User: One aspartate on a helix of my target, a thioredoxin family protein from the Terrabacteria group, meets all three heavy-chain CDRs of an antibody Fv.

The target is: MVIKVYVSCCGADKAIAAVEEAVKQAGVEARVEIVKDFAEIAKAGIMSTPAIKIDDQLVASGRVPKIPDLVSRIIDAASRA

The starting Fv is: VH: EVQLVESGGGLVQPGGSLRLSCAASGFSIDDHFIHWVRQSPGKGLEWVARIFAELDVTRYADSVKGRFTISADTSKNTAYLQMNSLRAEDTAIYYCSRMRSSDSSGLAYWGQGTLVTVSS VL: DIQMTQSPILLSASVGDRVTITCRASQDIGDNLAWYQQRTNGSPRLLIYSADKLESGVPSRFSGSRSGTDFTLTISSLQPEDIADYYCQQDFSLTFTFGAGTKVEIK

Computed backbone of the complex, before any changes:
Amino acid sequence: MVIKVYVSCCGADKAIAAVEEAVKQAGVEARVEIVKDFAEIAKAGIMSTPAIKIDDQLVASGRVPKIPDLVSRIIDAASRA
Amino acid sequence: EVQLVESGGGLVQPGGSLRLSCAASGFSIDDHFIHWVRQSPGKGLEWVARIFAELDVTRYADSVKGRFTISADTSKNTAYLQMNSLRAEDTAIYYCSRMRSSDSSGLAYWGQGTLVTVSS
Amino acid sequence: DIQMTQSPILLSASVGDRVTITCRASQDIGDNLAWYQQRTNGSPRLLIYSADKLESGVPSRFSGSRSGTDFTLTISSLQPEDIADYYCQQDFSLTFTFGAGTKVEIK
């Protein structure tokens, strides 16, 4: 499982922290990658940061989701693997 | 002006405990990761732990997991590193640090460091 | 964990020389690399972030570049005050890792 966190400024640390905790609570193996390059953000179709993709599926854009919601999405993605 | 000041270093025997403090000013520790990074003569710079106080989210390097605990007191704008079961290889200068505020890139702010010596 | 292989370990050069330090990541990390300077008895100082962006207050003789997983710190004309240790660091993964360091000294 690969989780990409797209960040450009404000809220970057909070988005990273929320994903890190959600992965711990979900109890799955995931590689978390932080994407800061504007060209890569645009290529990914991200219109608002912070944004989160789990295995290329957009989970959030323009906000940091609540940790329980992220945990649920991570568990759902792991069950499809 | 952003400042970080470490304190609490000293001489301790193997198996002992020590608590380090990182007093922050010029920003709220609720809004940023606070990192601990240590430096030893043989190993250079090694990232140790971080906390995001607002969410109480922590992460540790494998070398310190289970022995060190990072915490924060937001009312005092201070982070702490509780170090238990200390070993000789934990001997280092311990820095607290914060990333740049604009894009969470690079550790731009560092304290002066506090020396921890673990020796019989 | 992502390994950062830094070279050389020791670099001796004359004042005015062009100095190049390299750092290789064990995997693709994009531009998620920082360079630090540390003078004797000093704290680390951020020089370069996001591979090639100069931190405020850092002299323009310092520059960074990337080619794939190879990263370079360049000092265009070495000054006496540039005698220090230099470290690279990746911030691509949740577990930050540093290079082993390069000591720069005057011949």
């Amino acid at each position: 499982m690969v989780i990409k966190v797209y960040v450009s400024c404000c809220g970057a640390d909070k988005a990273i922290a929320a994903v890190e905790e959600a992965v711990k609570q979900a109890g799955v193996e995931a590689r978390v990658e932080i994407v800061k390059d504007f060209a890569e953000i645009a290529k990914a179709g991200i219109m608002s940061t912070p944004a989160i993709k789990i295995d290329d599926q957009l989970v959030a854009s323009g906000r940091v989701p609540k940790i329980p919601d992220l945990v649920s999405r991570i568990i759902d993605a792991a069950s499809r693997a | 002006e952003v400042q970080l000041v470490e304190s609490g270093g000293g001489l301790v025997q193997p198996g002992g405990s020590l608590r380090l403090s990182c007093a922050a000013s010029g920003f709220s520790i609720d809004d940023h990761f606070i990192h601990w990074v240590r430096q030893s003569p043989g190993k250079g710079l090694e990232w140790v732990a971080r906390i995001f106080a607002e969410l109480d989210v922590t992460r540790y390097a494998d070398s310190v997991k289970g022995r060190f605990t990072i915490s924060a007191d937001t009312s005092k704008n201070t982070a702490y590193l509780q170090m238990n079961s200390l070993r000789a290889e934990d001997t280092a200068i311990y820095y607290c640090s914060r990333m740049r505020s604009s894009d969470s890139s690079g550790l731009a702010y560092w304290g002066q460091g506090t020396l921890v010596t673990v020796s019989s | 964990d992502i390994q950062m292989t830094q070279s050389p370990i020791l670099l001796s050069a004359s004042v005015g020389d062009r100095v190049t330090i390299t750092c290789r990541a064990s995997q693709d990390i994009g531009d998620n690399l920082a360079w630090y300077q540390q003078r004797t008895n000093g704290s680390p100082r951020l020089l370069i972030y996001s591979a090639d962006k100069l931190e405020s207050g850092v002299p323009s003789r310092f520059s960074g570049s990337r080619s794939g997983t190879d990263f370079t710190l360049t000092i265009s004309s070495l000054q006496p005050e540039d005698i220090a240790d230099y470290y690279c660091q990746q911030d691509f993964s949740l577990t930050f890792t540093f290079g082993a360091g390069t000591k720069v000294e005057i011949k």

Reply: That is Asp13, numbering sequentially along each chain. All structures and binding effects here are computed, not measured. Each candidate is compared with the reference, the best design so far.

User: Heavy Phe33 lies against target Asp13, Ile16 and Ala17, and heavy Val57 against Ala17, Glu20 and Glu21. Does heavy F33N/V57I strengthen or weaken binding?

Reply: It is predicted to weaken it greatly, leaving no reliable pose. Losing the ring's cover over the helix is a plausible cause, though either replacement could be responsible.

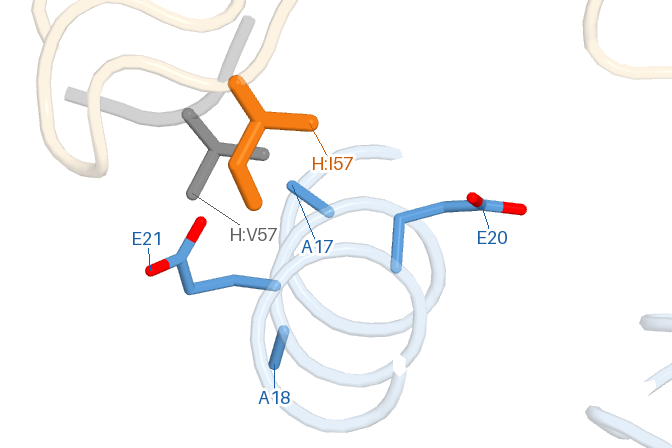
Heavy V57I beside target Ala17, Ala18, Glu20 and Glu21, with the old side chain gray, the new one orange and target residues blue. Here and below, any dashes link polar atoms that lie close in one sampled model; the text follows the consensus of the predictions, so the two can differ.

User: Heavy Asp31 only grazes target Asp13. Is D31N tolerated?

Reply: Yes, with predicted affinity about unchanged. Asn31 finds no lasting contact, so this charge seems to matter little. Light Asn32 settles against target Lys36, but the reference stays.

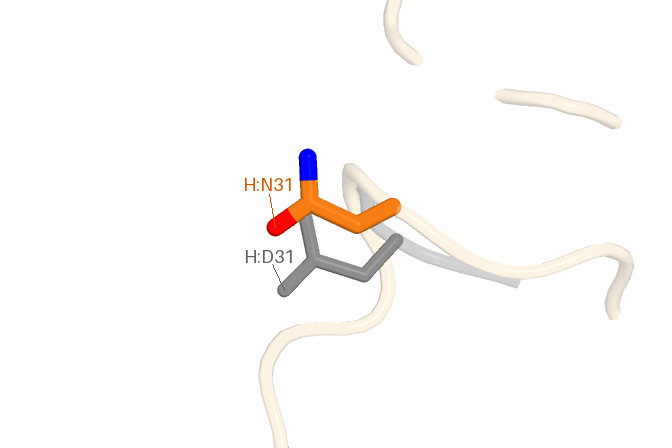
Heavy D31N, with no target residue near enough to draw.

User: Heavy His32 brushes target Asp13, and Phe33 covers the helix. Is heavy H32Y/F33W likely to hurt?

Reply: Yes, badly, and the predicted pose becomes uncertain. Tryptophan may be too large for that spot, though the pair does not isolate it.

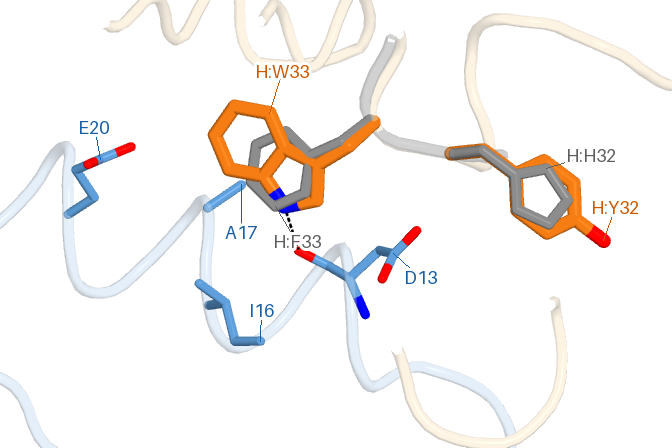
Heavy H32Y/F33W near target Asp13, Ile16, Ala17 and Glu20.

User: Light Phe92 rests on target Glu33 and shares a backbone hydrogen bond with Ile34. Does F92W improve affinity?

Reply: Yes, predicted affinity improves, and this becomes the reference. Trp92 keeps Glu33 but loses the backbone bond, and hydrogen bonds from heavy Thr58 to target Lys24 and heavy Ser105 to Lys36 disappear. The contacts do not explain the gain.

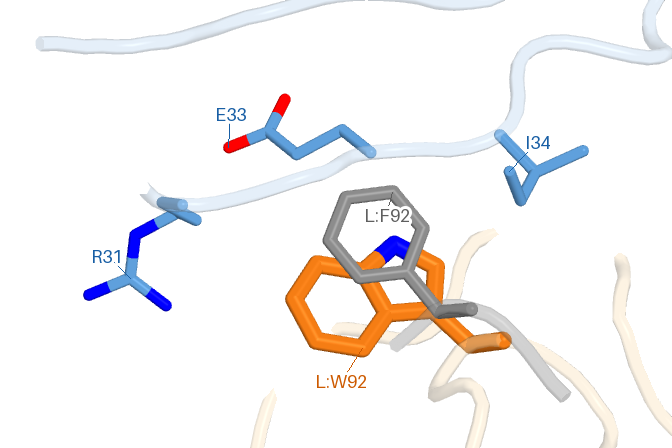
Light F92W beside target Arg31, Glu33 and Ile34.

User: Heavy Phe52 touches target Asp13, Lys14 and Ala17, and heavy Leu55 touches Ala17 and Ala18. What happens to binding with F52Y/L55P?

Reply: Modelled binding gets weaker. Tyr52 keeps the same partners, but Pro55 trades the alanines for Glu21, and heavy Glu54 loses its salt bridge to target Lys14. Proline may reshape the loop, though tyrosine could contribute.

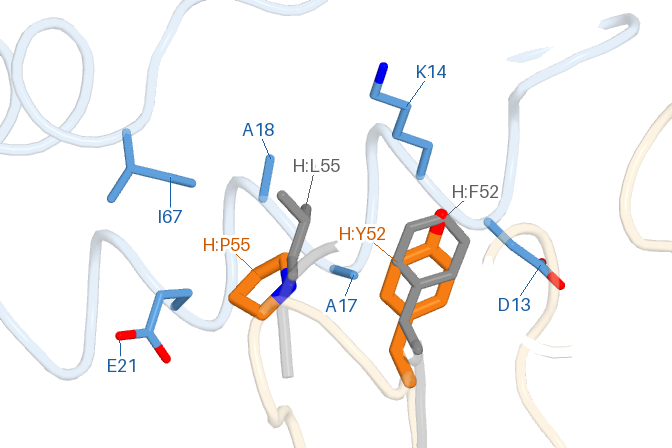
Heavy F52Y/L55P near target Asp13, Lys14, Ala17, Ala18, Glu21 and Ile67.

User: Light Leu94 nestles among target Ile16, Glu20, Val32 and Ile34. What happens to affinity with L94Y?

Reply: Predicted affinity holds steady, so the reference stays. Tyr94 touches just the two isoleucines, and its ring perhaps covers enough of that hydrophobic patch to compensate.

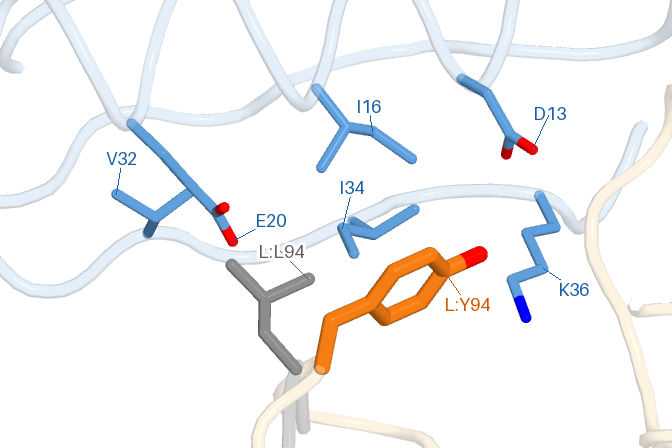
Light L94Y among target Asp13, Ile16, Glu20, Val32, Ile34 and Lys36.

User: Take heavy D31R with light L94Q, one at the fringe by target Asp13, the other on that patch. Stronger or weaker?

Reply: Much weaker in the prediction, with no dependable pose. A polar amide may suit the patch poorly, but the bulky, oppositely charged arginine could also be at fault.

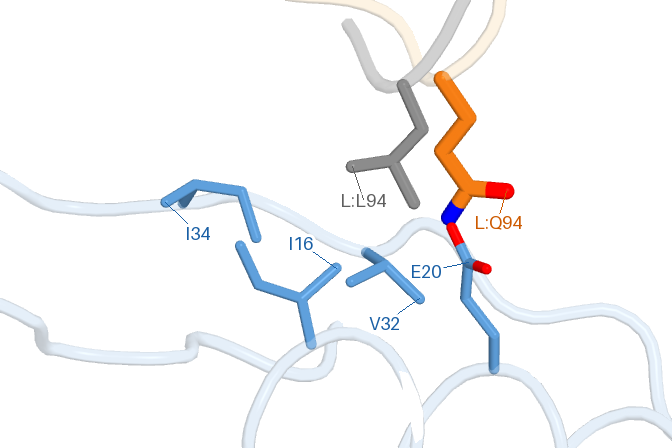
Light L94Q beside target Ile16, Glu20, Val32 and Ile34.

User: Heavy Val57 now touches target Ala17 and Glu21, while light Asn32 skims Ile34 and Lys36. Is heavy V57W with light N32H tolerated?

Reply: No, predicted affinity falls sharply and no clear pose emerges. Tryptophan may crowd the helix where valine fits, although histidine's share is unknown.

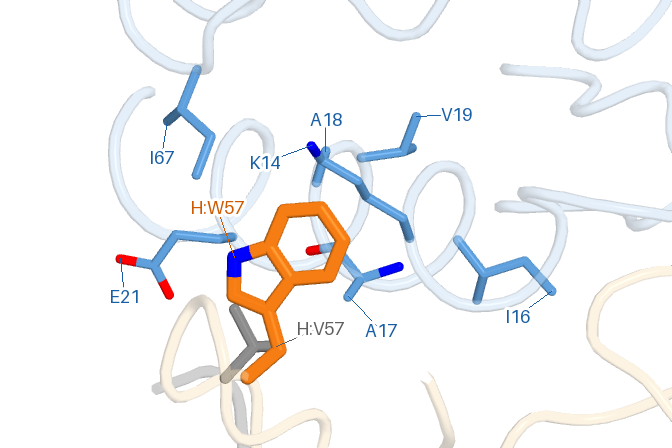
Heavy V57W, laid onto the reference pose, near target Lys14, Ile16, Ala17, Ala18, Val19, Glu21 and Ile67.

User: Heavy Ser102 lies against target Cys10 and makes backbone hydrogen bonds with Ala12 and Asp13, while Phe33 sits on the helix. Would heavy F33V/S102R hurt?

Reply: Yes, it is expected to hurt severely, and the model cannot place the Fv reliably. Valine may leave a gap, or arginine may not fit where the backbones come so close.

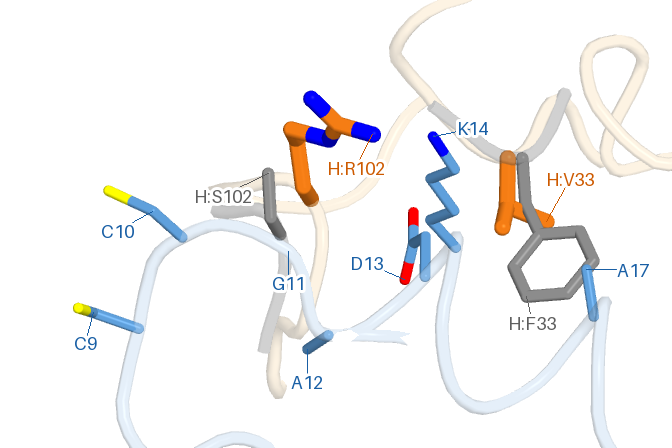
Heavy F33V/S102R, laid onto the reference pose, near target Cys9 through Lys14 and Ala17.

User: Light Asp91 forms a salt bridge with target Lys36. Does D91Q improve affinity?

Reply: No, computed affinity drops. Gln91 still hydrogen-bonds to the lysine, but a neutral amide probably cannot replace the attraction between opposite charges.

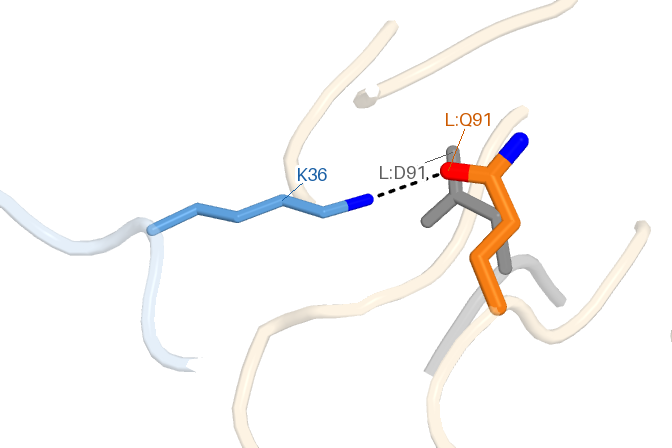
Light D91Q facing target Lys36.

User: Heavy Leu55 covers target Ala17 and Ala18, and light Leu94 fills the patch around Ile16. What if we go with heavy L55F and light L94V?

Reply: Binding is predicted to weaken. Phe55 keeps both alanines and adds Lys14 and Ile67, whereas Val94 barely reaches Glu20 and leaves the hydrophobic residues. That suggests valine is too short, without clearing phenylalanine.

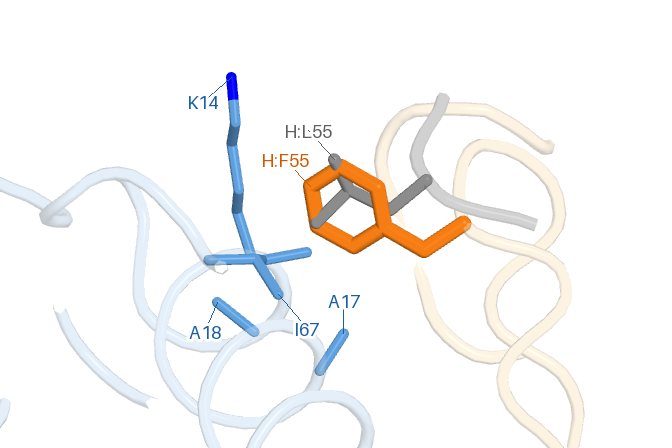
Heavy L55F beside target Lys14, Ala17, Ala18 and Ile67.

User: Light Trp92 leans on target Glu33. What does W92D do to affinity?

Reply: Predicted affinity stays about level, and tryptophan remains in the reference. Asp92 merely brushes Val32 and Ile34, so a large ring does not appear essential here.

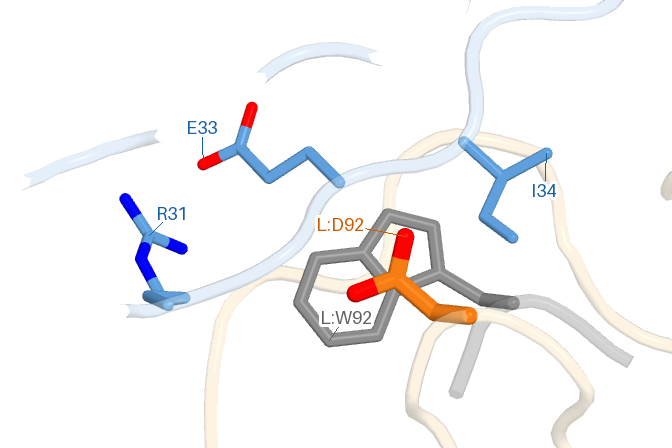
Light W92D near target Arg31, Glu33 and Ile34.

User: Heavy Asp31 hardly touches target Asp13, and heavy Glu54 pairs with Lys14. Does D31G/E54G strengthen or weaken binding?

Reply: It is predicted to weaken it drastically, with no trustworthy pose. Since Asp31 can give up its charge, the missing Glu54 salt bridge is the likelier cause, though two glycines could also loosen the loops.

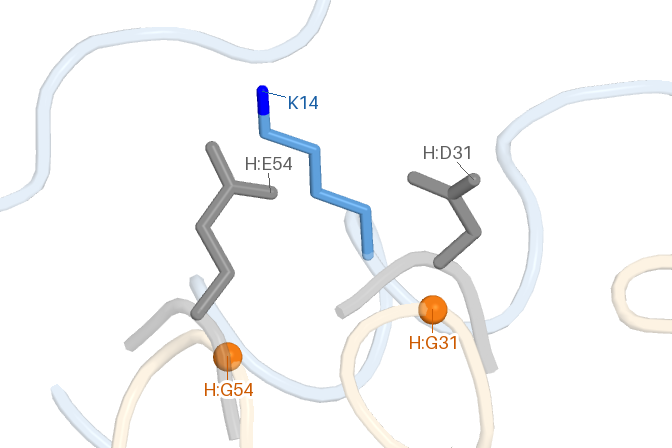
Heavy D31G/E54G with target Lys14.

User: Heavy Asp103 rests on target Ser8, and light Asp91 pairs with Lys36. Is heavy D103N with light D91E tolerated?

Reply: Yes, modelled affinity is essentially unchanged, and the reference stands. Asn103 stays on Ser8 and Glu91 keeps the salt bridge, although light Leu94 slips off target Val32. Charge seems to matter more than length at light position 91.

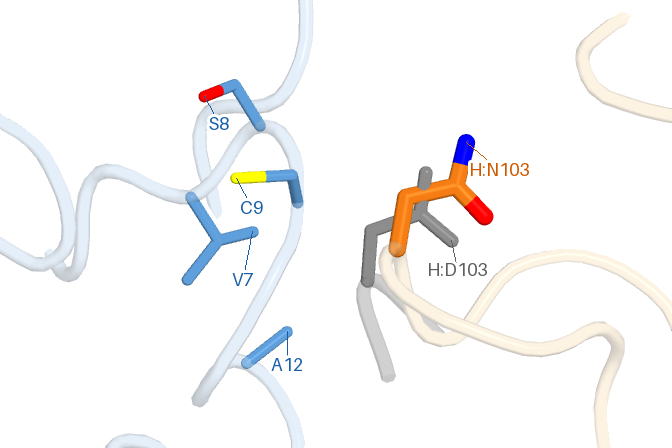
Heavy D103N near target Val7, Ser8, Cys9 and Ala12.

User: Light Asn32 sits just within reach of target Ile34 and Lys36. Is N32L likely to hurt?

Reply: Yes, the prediction is that it does. Leu32 presses against Lys36, and may put a nonpolar group where the lysine's charge prefers water or polar neighbors.

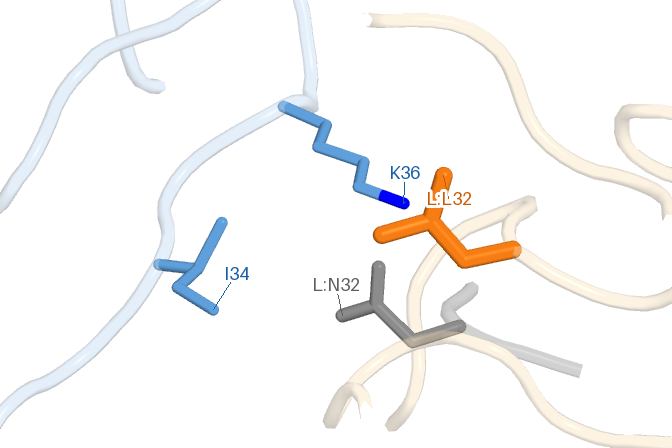
Light N32L beside target Ile34 and Lys36.

User: Heavy His32 grazes target Asp13, and light Thr95 has no stable contact. Does heavy H32Y with light T95S improve affinity?

Reply: Yes, predicted affinity improves, making this the reference. Tyr32 still only grazes Asp13 and Ser95 stays clear, so any effect is probably indirect, and neither earns the credit alone.

Elsewhere, heavy Glu54 gains packing on target Lys14, and heavy Arg59 moves its salt bridge from Glu20 to Glu21 while hydrogen-bonding to the Glu20 backbone. Light Trp92 leaves Glu33, and light Leu94 leaves Glu20. Tyrosine's acceptability here also casts suspicion on F33W in the earlier pair.

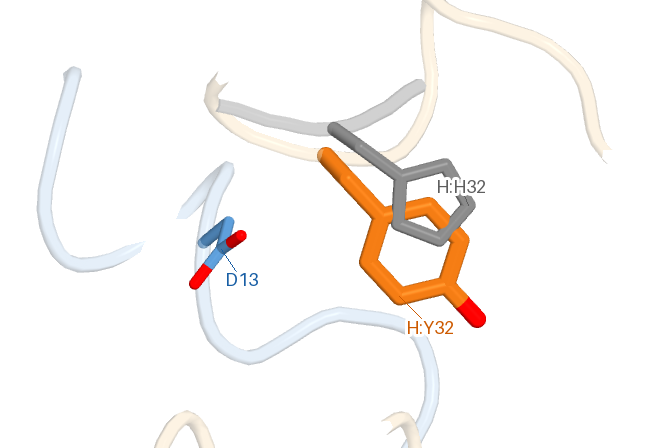
Heavy H32Y beside target Asp13.

User: Which design is best overall?

Reply: The one carrying heavy H32Y and light F92W/T95S. It is predicted to bind far better than the start, with moderate confidence in the modelled interface.

Its sequence is: VH: EVQLVESGGGLVQPGGSLRLSCAASGFSIDDYFIHWVRQSPGKGLEWVARIFAELDVTRYADSVKGRFTISADTSKNTAYLQMNSLRAEDTAIYYCSRMRSSDSSGLAYWGQGTLVTVSS VL: DIQMTQSPILLSASVGDRVTITCRASQDIGDNLAWYQQRTNGSPRLLIYSADKLESGVPSRFSGSRSGTDFTLTISSLQPEDIADYYCQQDWSLSFTFGAGTKVEIK

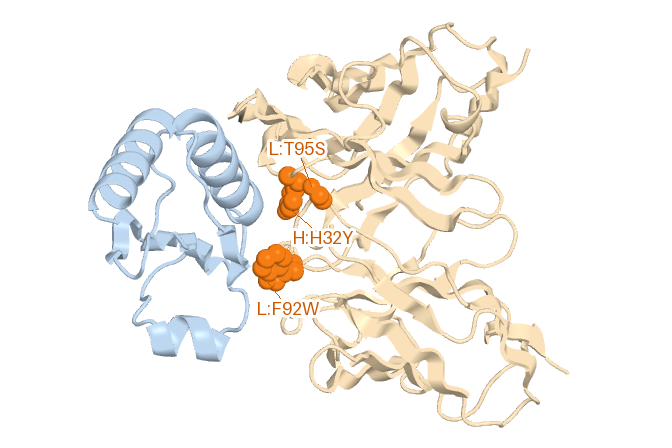
The final complex, with the target pale blue, the binder pale orange and side chains differing from the start as orange spheres.

User: What does this target want from a binder?

Reply: The predictions favor close hydrophobic cover of the helix from Asp13 to Ala18, supplied by heavy Phe33, Phe52, Leu55 and Val57. Every candidate altering these fares worse, although always with two replacements at once.

Around that core, they favor complementary charges: an acid at light 91 for target Lys36, heavy Glu54 for Lys14, and heavy Arg50 and Arg59 for Glu20 and Glu21. Small heavy serines at 102, 104 and 105 hydrogen-bond to the target's Cys9 backbone, Asp13 and Lys36. Light 94 accepts leucine or tyrosine, though its contacts fade in the final model. Light 92 is more permissive, with tryptophan ending up on target Arg31 and aspartate scoring similarly.

The predictions argue against neutralizing light 91 or putting leucine at light 32. Less certainly, they discourage resizing heavy Phe33, adding bulk at heavy 57 or 102, putting proline or glycine at heavy 55 or 54 respectively, and making light 94 short or an amide.